Editing a minibinder against deoxyribose-phosphate aldolase

The target is deoxyribose-phosphate aldolase from the Terrabacteria group: MEMTKKEFVKYVDHSLLKPHLTKKEVIEGLEYAKEIGCASVCINPHNLKLAQEILAGTKVKIGTVIGFPSGAHTTFSKVVETKDAYSNGAVEMDMVIDIGALRNGEYEKVQKDIEAVVNASPAIVKVILEDAYLTKEEIKKGAELVEAAGAAYVKTSTGFAASGSTVEDLKIMREAVSKKVKVKAAGGLNNLQDCLAAIEAGADRVGISKTKAILAEF

The starting design is a 65-residue minibinder: RKYTLEELKKMDFEKYSGDEQFDLFFNAIELWNESYAKHGGVAKDTQKLKGIIIELNNLYMASPD

Predicted complex (target, then binder):
Amino acid sequence: MEMTKKEFVKYVDHSLLKPHLTKKEVIEGLEYAKEIGCASVCINPHNLKLAQEILAGTKVKIGTVIGFPSGAHTTFSKVVETKDAYSNGAVEMDMVIDIGALRNGEYEKVQKDIEAVVNASPAIVKVILEDAYLTKEEIKKGAELVEAAGAAYVKTSTGFAASGSTVEDLKIMREAVSKKVKVKAAGGLNNLQDCLAAIEAGADRVGISKTKAILAEF
Amino acid sequence: RKYTLEELKKMDFEKYSGDEQFDLFFNAIELWNESYAKHGGVAKDTQKLKGIIIELNNLYMASPD
């Protein structure tokens, strides 16, 4: 697929989620995101106020993670995280589905967990399935529950599991939801070709940390 | 400028530029906060505003601007 650098940058959520990042490294990453004008940053919640300062007056959206990376947090804890993150400047929130409950076939529980997060703030909610742990049938069902719960995106992976996005999984997710629900690919996107293949498979956003190296491929 | 919920309900967001859609997205968030404080997250107006926020995000992200 053919895409300009300027077009590609509009797909990018620049990820700064490694738990060992220093403040200096986070500032450098936020300044870089500001420079390139990507769609958003996806950062750890304790850095949200710093992101508000650095990205003030720009169109780069501030995003964070909820119930991350396990998805095994109680619904109450996910709701508290959501409200706290919103109060600190997040307008996009990548939550992790209750993976175990999905695999158990506890679909009402999964849907209500997502609904609670969706209803806790005005922020855009993206729901991570963690595709590496799911069968194709579970990916399809998880995506359907994401739409039923009123979330804005279904997302492949945290980036913390053994594997990440695949073209096959992205196609399943894209086909499982209406056009009103968007798709985000993350995890295992190591170069420009991986990102372009994900976009061609139906991704509307890509979550990457190797953004500088990938943009250099243009 | 800030629009009311009734004004937003009457708008055709596709006719606006990407920059305008971005501004309307944050306008809708402000209205969501007001509705949430008064009526809660499951109230009709609060849920309508969430739908508007999602729609504006989708349009802005797809805009060629």

The site combines a nonpolar patch around the target's Pro122 and Ile124 with a basic rim that includes Lys10, Lys59, Lys61, Lys182 and Arg205. The binder covers it with helices 2 and 3 and its C-terminal tail. Every structure and outcome here is computed, and none is measured in an assay.

1. I52M changes a helix 3 residue that has no steady contact with the target. Of the starting design and this mutant, the better predicted binder is the mutant, which becomes the current lead. Met52 makes no steady contact either, but the binder's Tyr60 backbone and Met61 now reach the target's Lys10. The benefit is probably indirect, perhaps a small shift in how the helix sits.

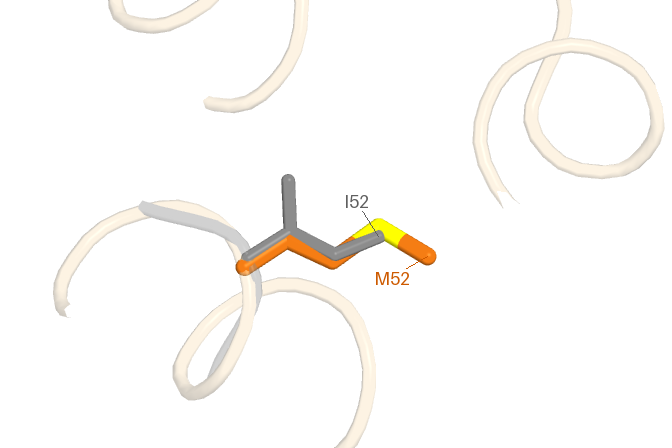
I52M, with the old side chain in gray and the new one in orange; target residues, blue in these close-ups, are too distant to be drawn here. These views use one predicted model apiece and draw its polar contacts as dashes; the text goes by what most predictions agree on, which may be fewer bonds.

2. F22Y adds a hydroxyl to a helix 2 ring that rests on the target's Lys59. The prediction is that binding goes down. Tyr22 still rests there, but the binder's Tyr60 and Met61 lose the target's Lys10, and Ile29 leaves the target's Tyr86. The local contacts do not explain these distant losses.

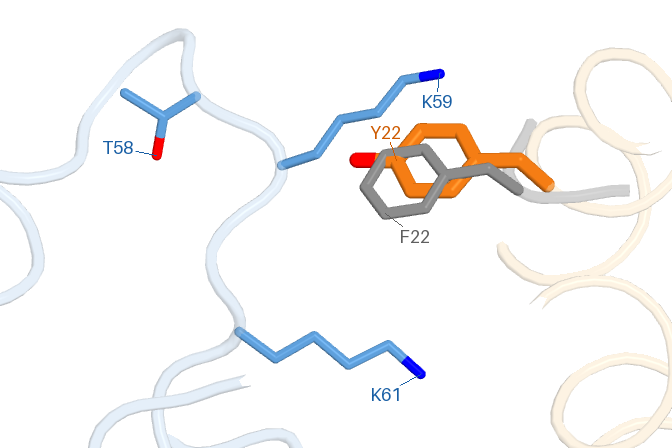
F22Y beside the target's Thr58, Lys59 and Lys61.

3. I53E puts an acid in helix 3, where isoleucine lies against the target's Pro122. Following this edit, the modelled complex shows severely impaired binding. Glu53 still touches the proline, but the binder's Trp32, Asn58 and Tyr60 each lose a contact. Partly burying a carboxylate on a nonpolar surface is probably costly.

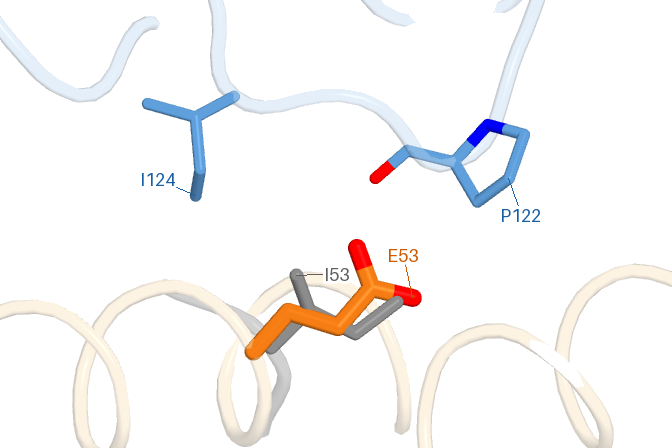
I53E with the target's Pro122 and Ile124.

4. M61E replaces a helix 3 methionine that leans on the target's Lys10 and Arg205. With it applied, predicted binding is reduced. Glu61 forms salt bridges with the target's Lys61, Lys182 and Arg205, but sits near the target's Glu92, and the binder's Asn57 loses a hydrogen bond. Repulsion and lost packing may outweigh the new ion pairs.

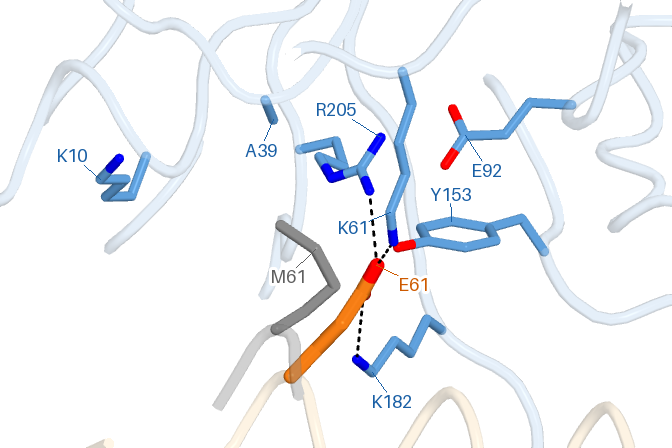
M61E among the target's Lys10, Lys61, Glu92, Lys182 and Arg205.

5. F22L swaps the ring on the target's Lys59 for a smaller, aliphatic side chain. Of the two designs, the current lead is by far the better predicted binder. Leu22 has no steady contact, and the binder's Phe25, Ile29 and Asn57 each lose one. In this background, the edit seems to loosen the surrounding interface.

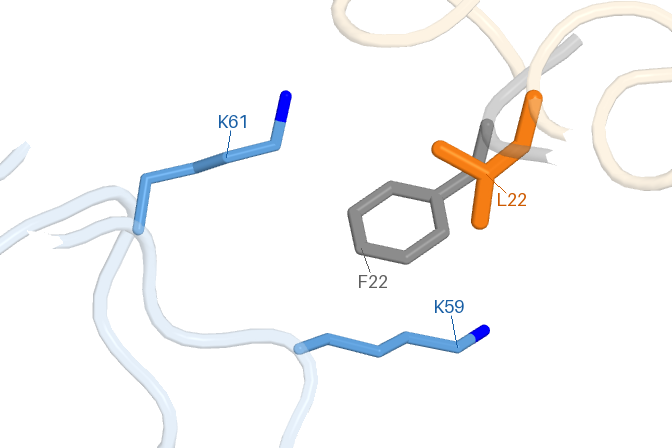
F22L near the target's Lys59 and Lys61.

6. N58Y enlarges a helix 3 residue that hydrogen-bonds to the target's Lys180 backbone and touches Lys182. The computed call is that binding falls sharply. Tyr58 keeps both contacts and adds the target's Ala152 and Tyr153, yet the binder's Asn57 loses the target's Lys61, and Tyr60 and Met61 lose Lys10. The bulky ring may prop the end of the helix away.

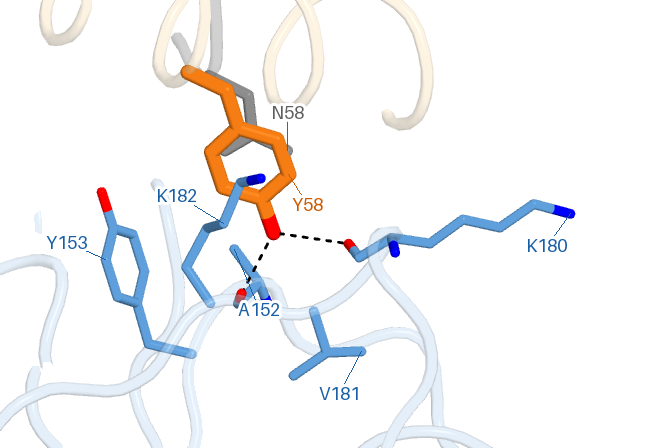
N58Y with the target's Ala152, Tyr153, Lys180 and Lys182.

7. F22E puts a negative charge where the ring meets the target's Lys59. Following the edit, the modelled complex shows essentially unchanged binding, so the current lead stays. Glu22 forms salt bridges with the target's Lys59 and Lys61, while packing along helix 2 is rearranged, with both gains and losses. These changes seem to cancel.

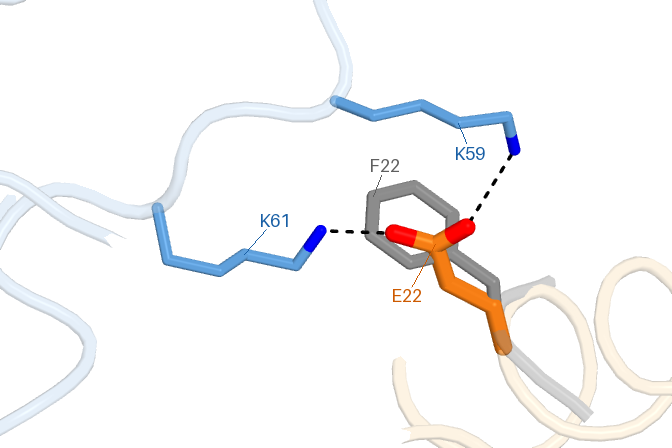
F22E beside the target's Lys59 and Lys61.

8. N33S shortens a helix 2 residue that both hydrogen-bonds to and lies against the target's Tyr86. With this edit, predicted binding is enhanced, and the mutant becomes the current lead, carrying I52M/N33S. Ser33 keeps only the hydrogen bond, while the binder's Phe26 and Ile29 gain packing on the target's Val91. The smaller side chain may let the helix settle closer.

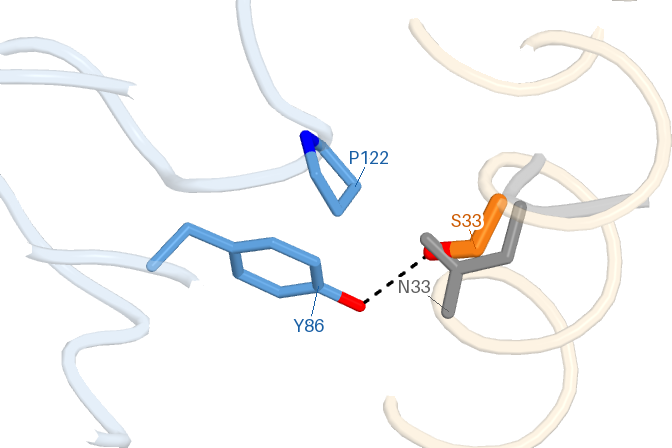
N33S with the target's Tyr86 and Pro122.

9. S63E alters a tail residue whose backbone hydrogen-bonds to the target's Lys10. Between this mutant and the current lead, the prediction strongly favors the lead. Glu63 finds no steady partner, and the binder's Tyr60 loses the target's Lys10 and Lys61. An acid near a lysine need not pair with it, and this one may displace the tail instead.

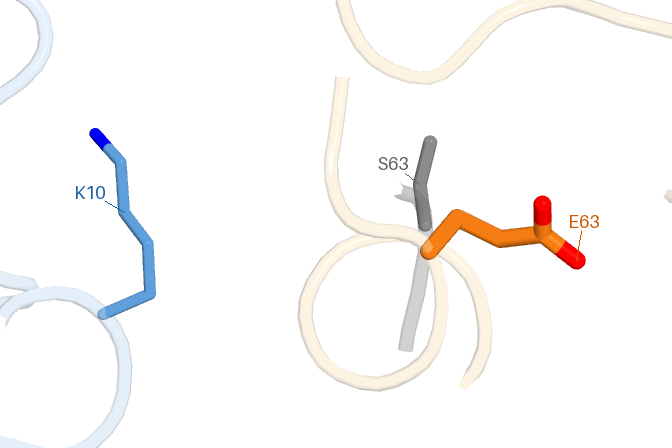
S63E near the target's Lys10.

10. F25G removes a helix 2 ring that spans the target's Lys61, Val91 and Ile124. Here the prediction is a steep drop in binding. Gly25 makes no steady contact, and the binder's Ile29, Tyr60 and Met61 also lose packing. The edit probably leaves a cavity, and glycine tends to destabilize helices.

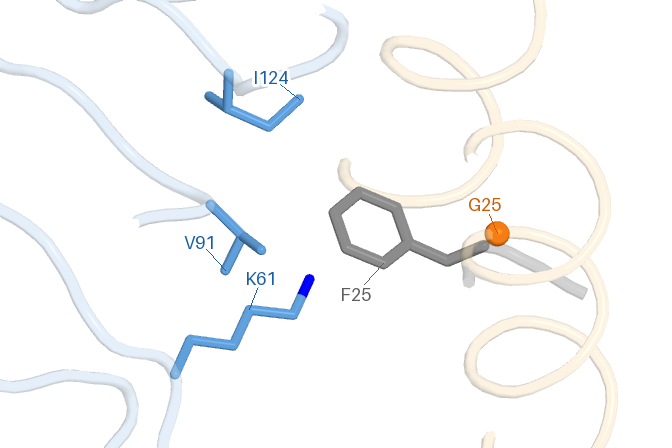
F25G with the target's Lys61, Val91 and Ile124.

11. F22L is tried again, now alongside Ser33, with the original ring still on the target's Lys59. This time the modelled complex shows roughly unchanged binding, and the edit is not kept. Leu22 reaches that lysine, and the binder's Ser63 gains a hydrogen bond to the target's Lys10. The contrast with mutant 5 suggests that an edit's effect can depend on its background.

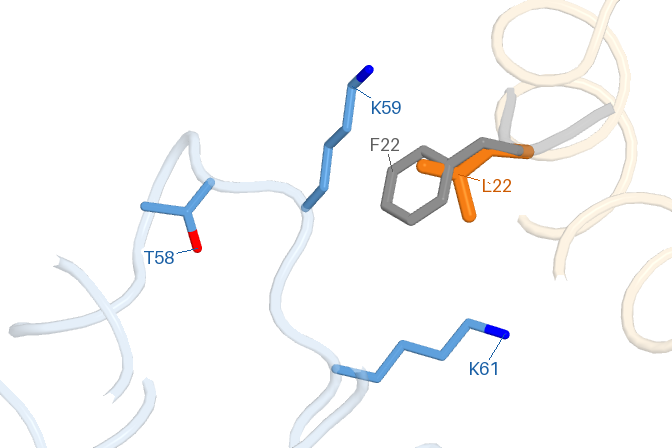
F22L beside the target's Thr58, Lys59 and Lys61.

12. N57D charges a helix 3 amide that hydrogen-bonds to the target's Lys61 and Tyr153 and touches Ile124. With it applied, binding is expected to weaken. Asp57 keeps the packing and forms a salt bridge with the lysine, but loses the tyrosine bond and lies near the target's Glu92. As with M61E, that like charge is a plausible penalty.

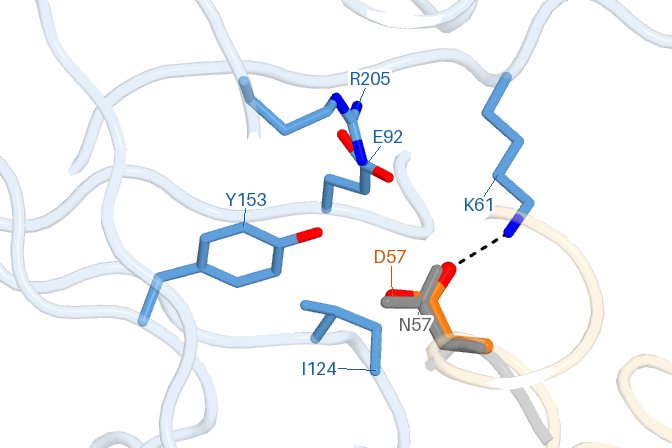
N57D among the target's Lys61, Glu92, Ile124 and Tyr153.

13. F25Q puts a polar amide in place of the ring covering the target's Lys61, Val91 and Ile124. The current lead is much the better predicted binder of the two. The mutant cannot be placed reliably on the target, so its contacts are unknown. Together with F25G, this suggests a need for a large nonpolar side chain.

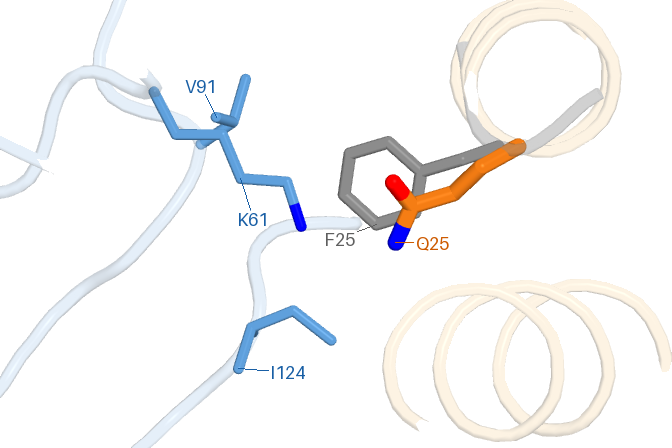
F25Q overlaid on the current lead's pose, with the target's Lys61, Val91 and Ile124.

14. N57S shortens the residue that links the target's Lys61 and Tyr153 above Ile124. The computed call is that binding is far down. No trustworthy binding arrangement emerges. Serine is probably too short to serve both partners, so with N57D in mind, length and neutrality both appear to matter.

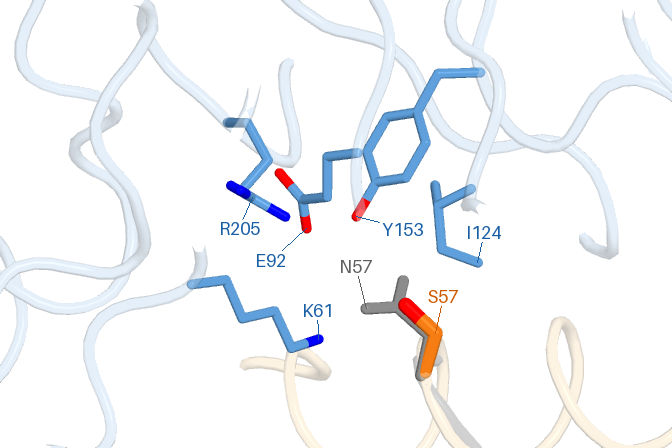
N57S overlaid on the current lead's pose, with the target's Lys61, Ile124 and Tyr153.

15. I54S makes a small polar residue of the helix 3 isoleucine that sits on the target's Ala152. Following this edit, predicted binding is greatly impaired. Ser54 only grazes the target's Ile124 and Ala152, and the binder's Asn58, Tyr60 and Met61 lose contacts. The isoleucine's bulk probably helps seat the rest of the helix.

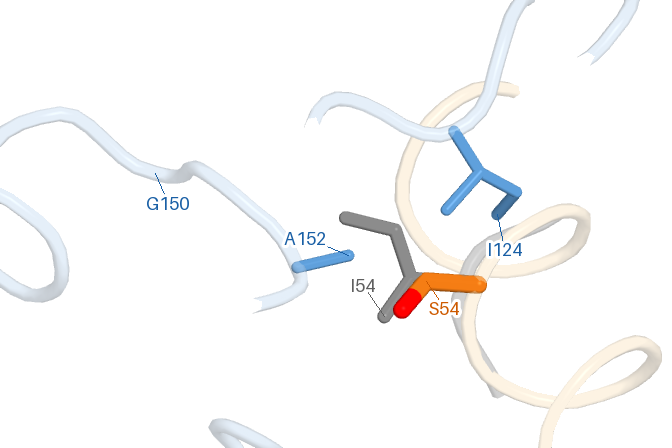
I54S with the target's Ile124, Gly150 and Ala152.

16. K50E reverses the charge of a helix 3 lysine that hydrogen-bonds to the target's backbone at Val118, Ser121 and Ala123 and lies along Pro122. With it applied, predicted binding is drastically reduced. The modelled placement is too uncertain to read contacts from. Lysine's ammonium group can donate to several backbone carbonyls at once, whereas glutamate would likely repel them.

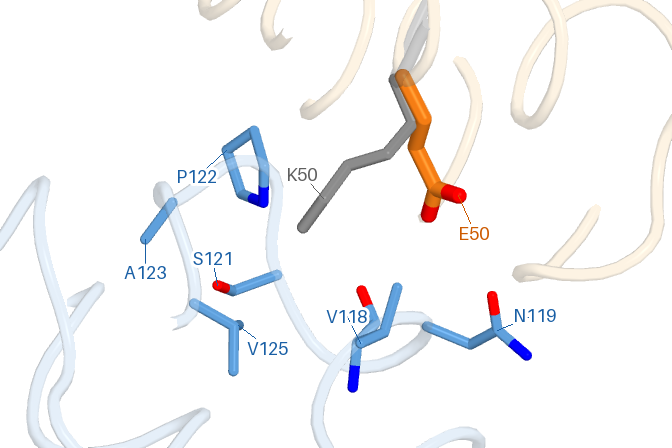
K50E overlaid on the current lead's pose, with the target's Val118, Ser121, Pro122 and Ala123.

17. F22M offers a flexible side chain in place of the ring on the target's Lys59. Of the two designs, the current lead is the better predicted binder. Met22 lies against the target's Lys61 instead, the binder's Tyr60 loses that lysine, and Phe26 leaves the target's Val91. The methionine may disturb its neighbors, although no simple rule covers all the edits at this position.

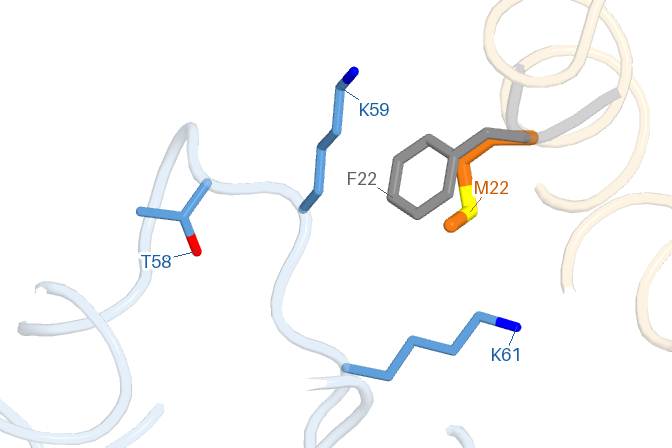
F22M beside the target's Thr58, Lys59 and Lys61.

The best design overall carries I52M/N33S, is predicted to bind far better than the start, and has a confidently modelled interface: RKYTLEELKKMDFEKYSGDEQFDLFFNAIELWSESYAKHGGVAKDTQKLKGMIIELNNLYMASPD

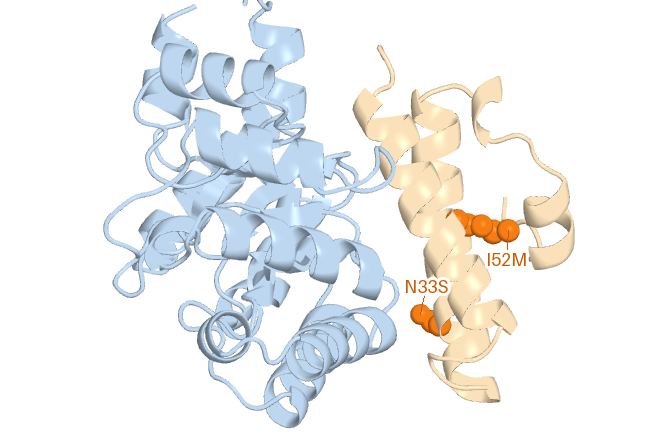
The final complex, with the target in pale blue, the binder in pale orange and the side chains changed by I52M/N33S as orange spheres.

For this target, the predictions favor nonpolar bulk at the center: the binder's Phe25 over the target's Val91 and Ile124, Ile53 on Pro122, and Ile54 on Ala152. They also favor well-fitted polar groups: the binder's Lys50 against the target's backbone from Val118 to Ala123, a neutral Asn57 between the target's Lys61 and Tyr153, and a compact Asn58 at the target's Lys180 backbone. The binder's Met61 and Ser63 hold its C-terminal end against the target's Lys10.

A small hydrogen-bonding residue at binder position 33 and methionine at 52 are preferred, apparently through contacts made elsewhere. At position 22, nothing tested improves on phenylalanine, though glutamate matches it and leucine does so in one background. The binder's Asp19, Trp32 and Tyr36 also contact the target but are untested.

The predictions discourage shrinking the central side chains or making them polar, and crowding position 58. Despite the basic rim, they also disfavor acids at binder positions 50, 53, 57, 61 and 63, even where new salt bridges form near the target's Glu92.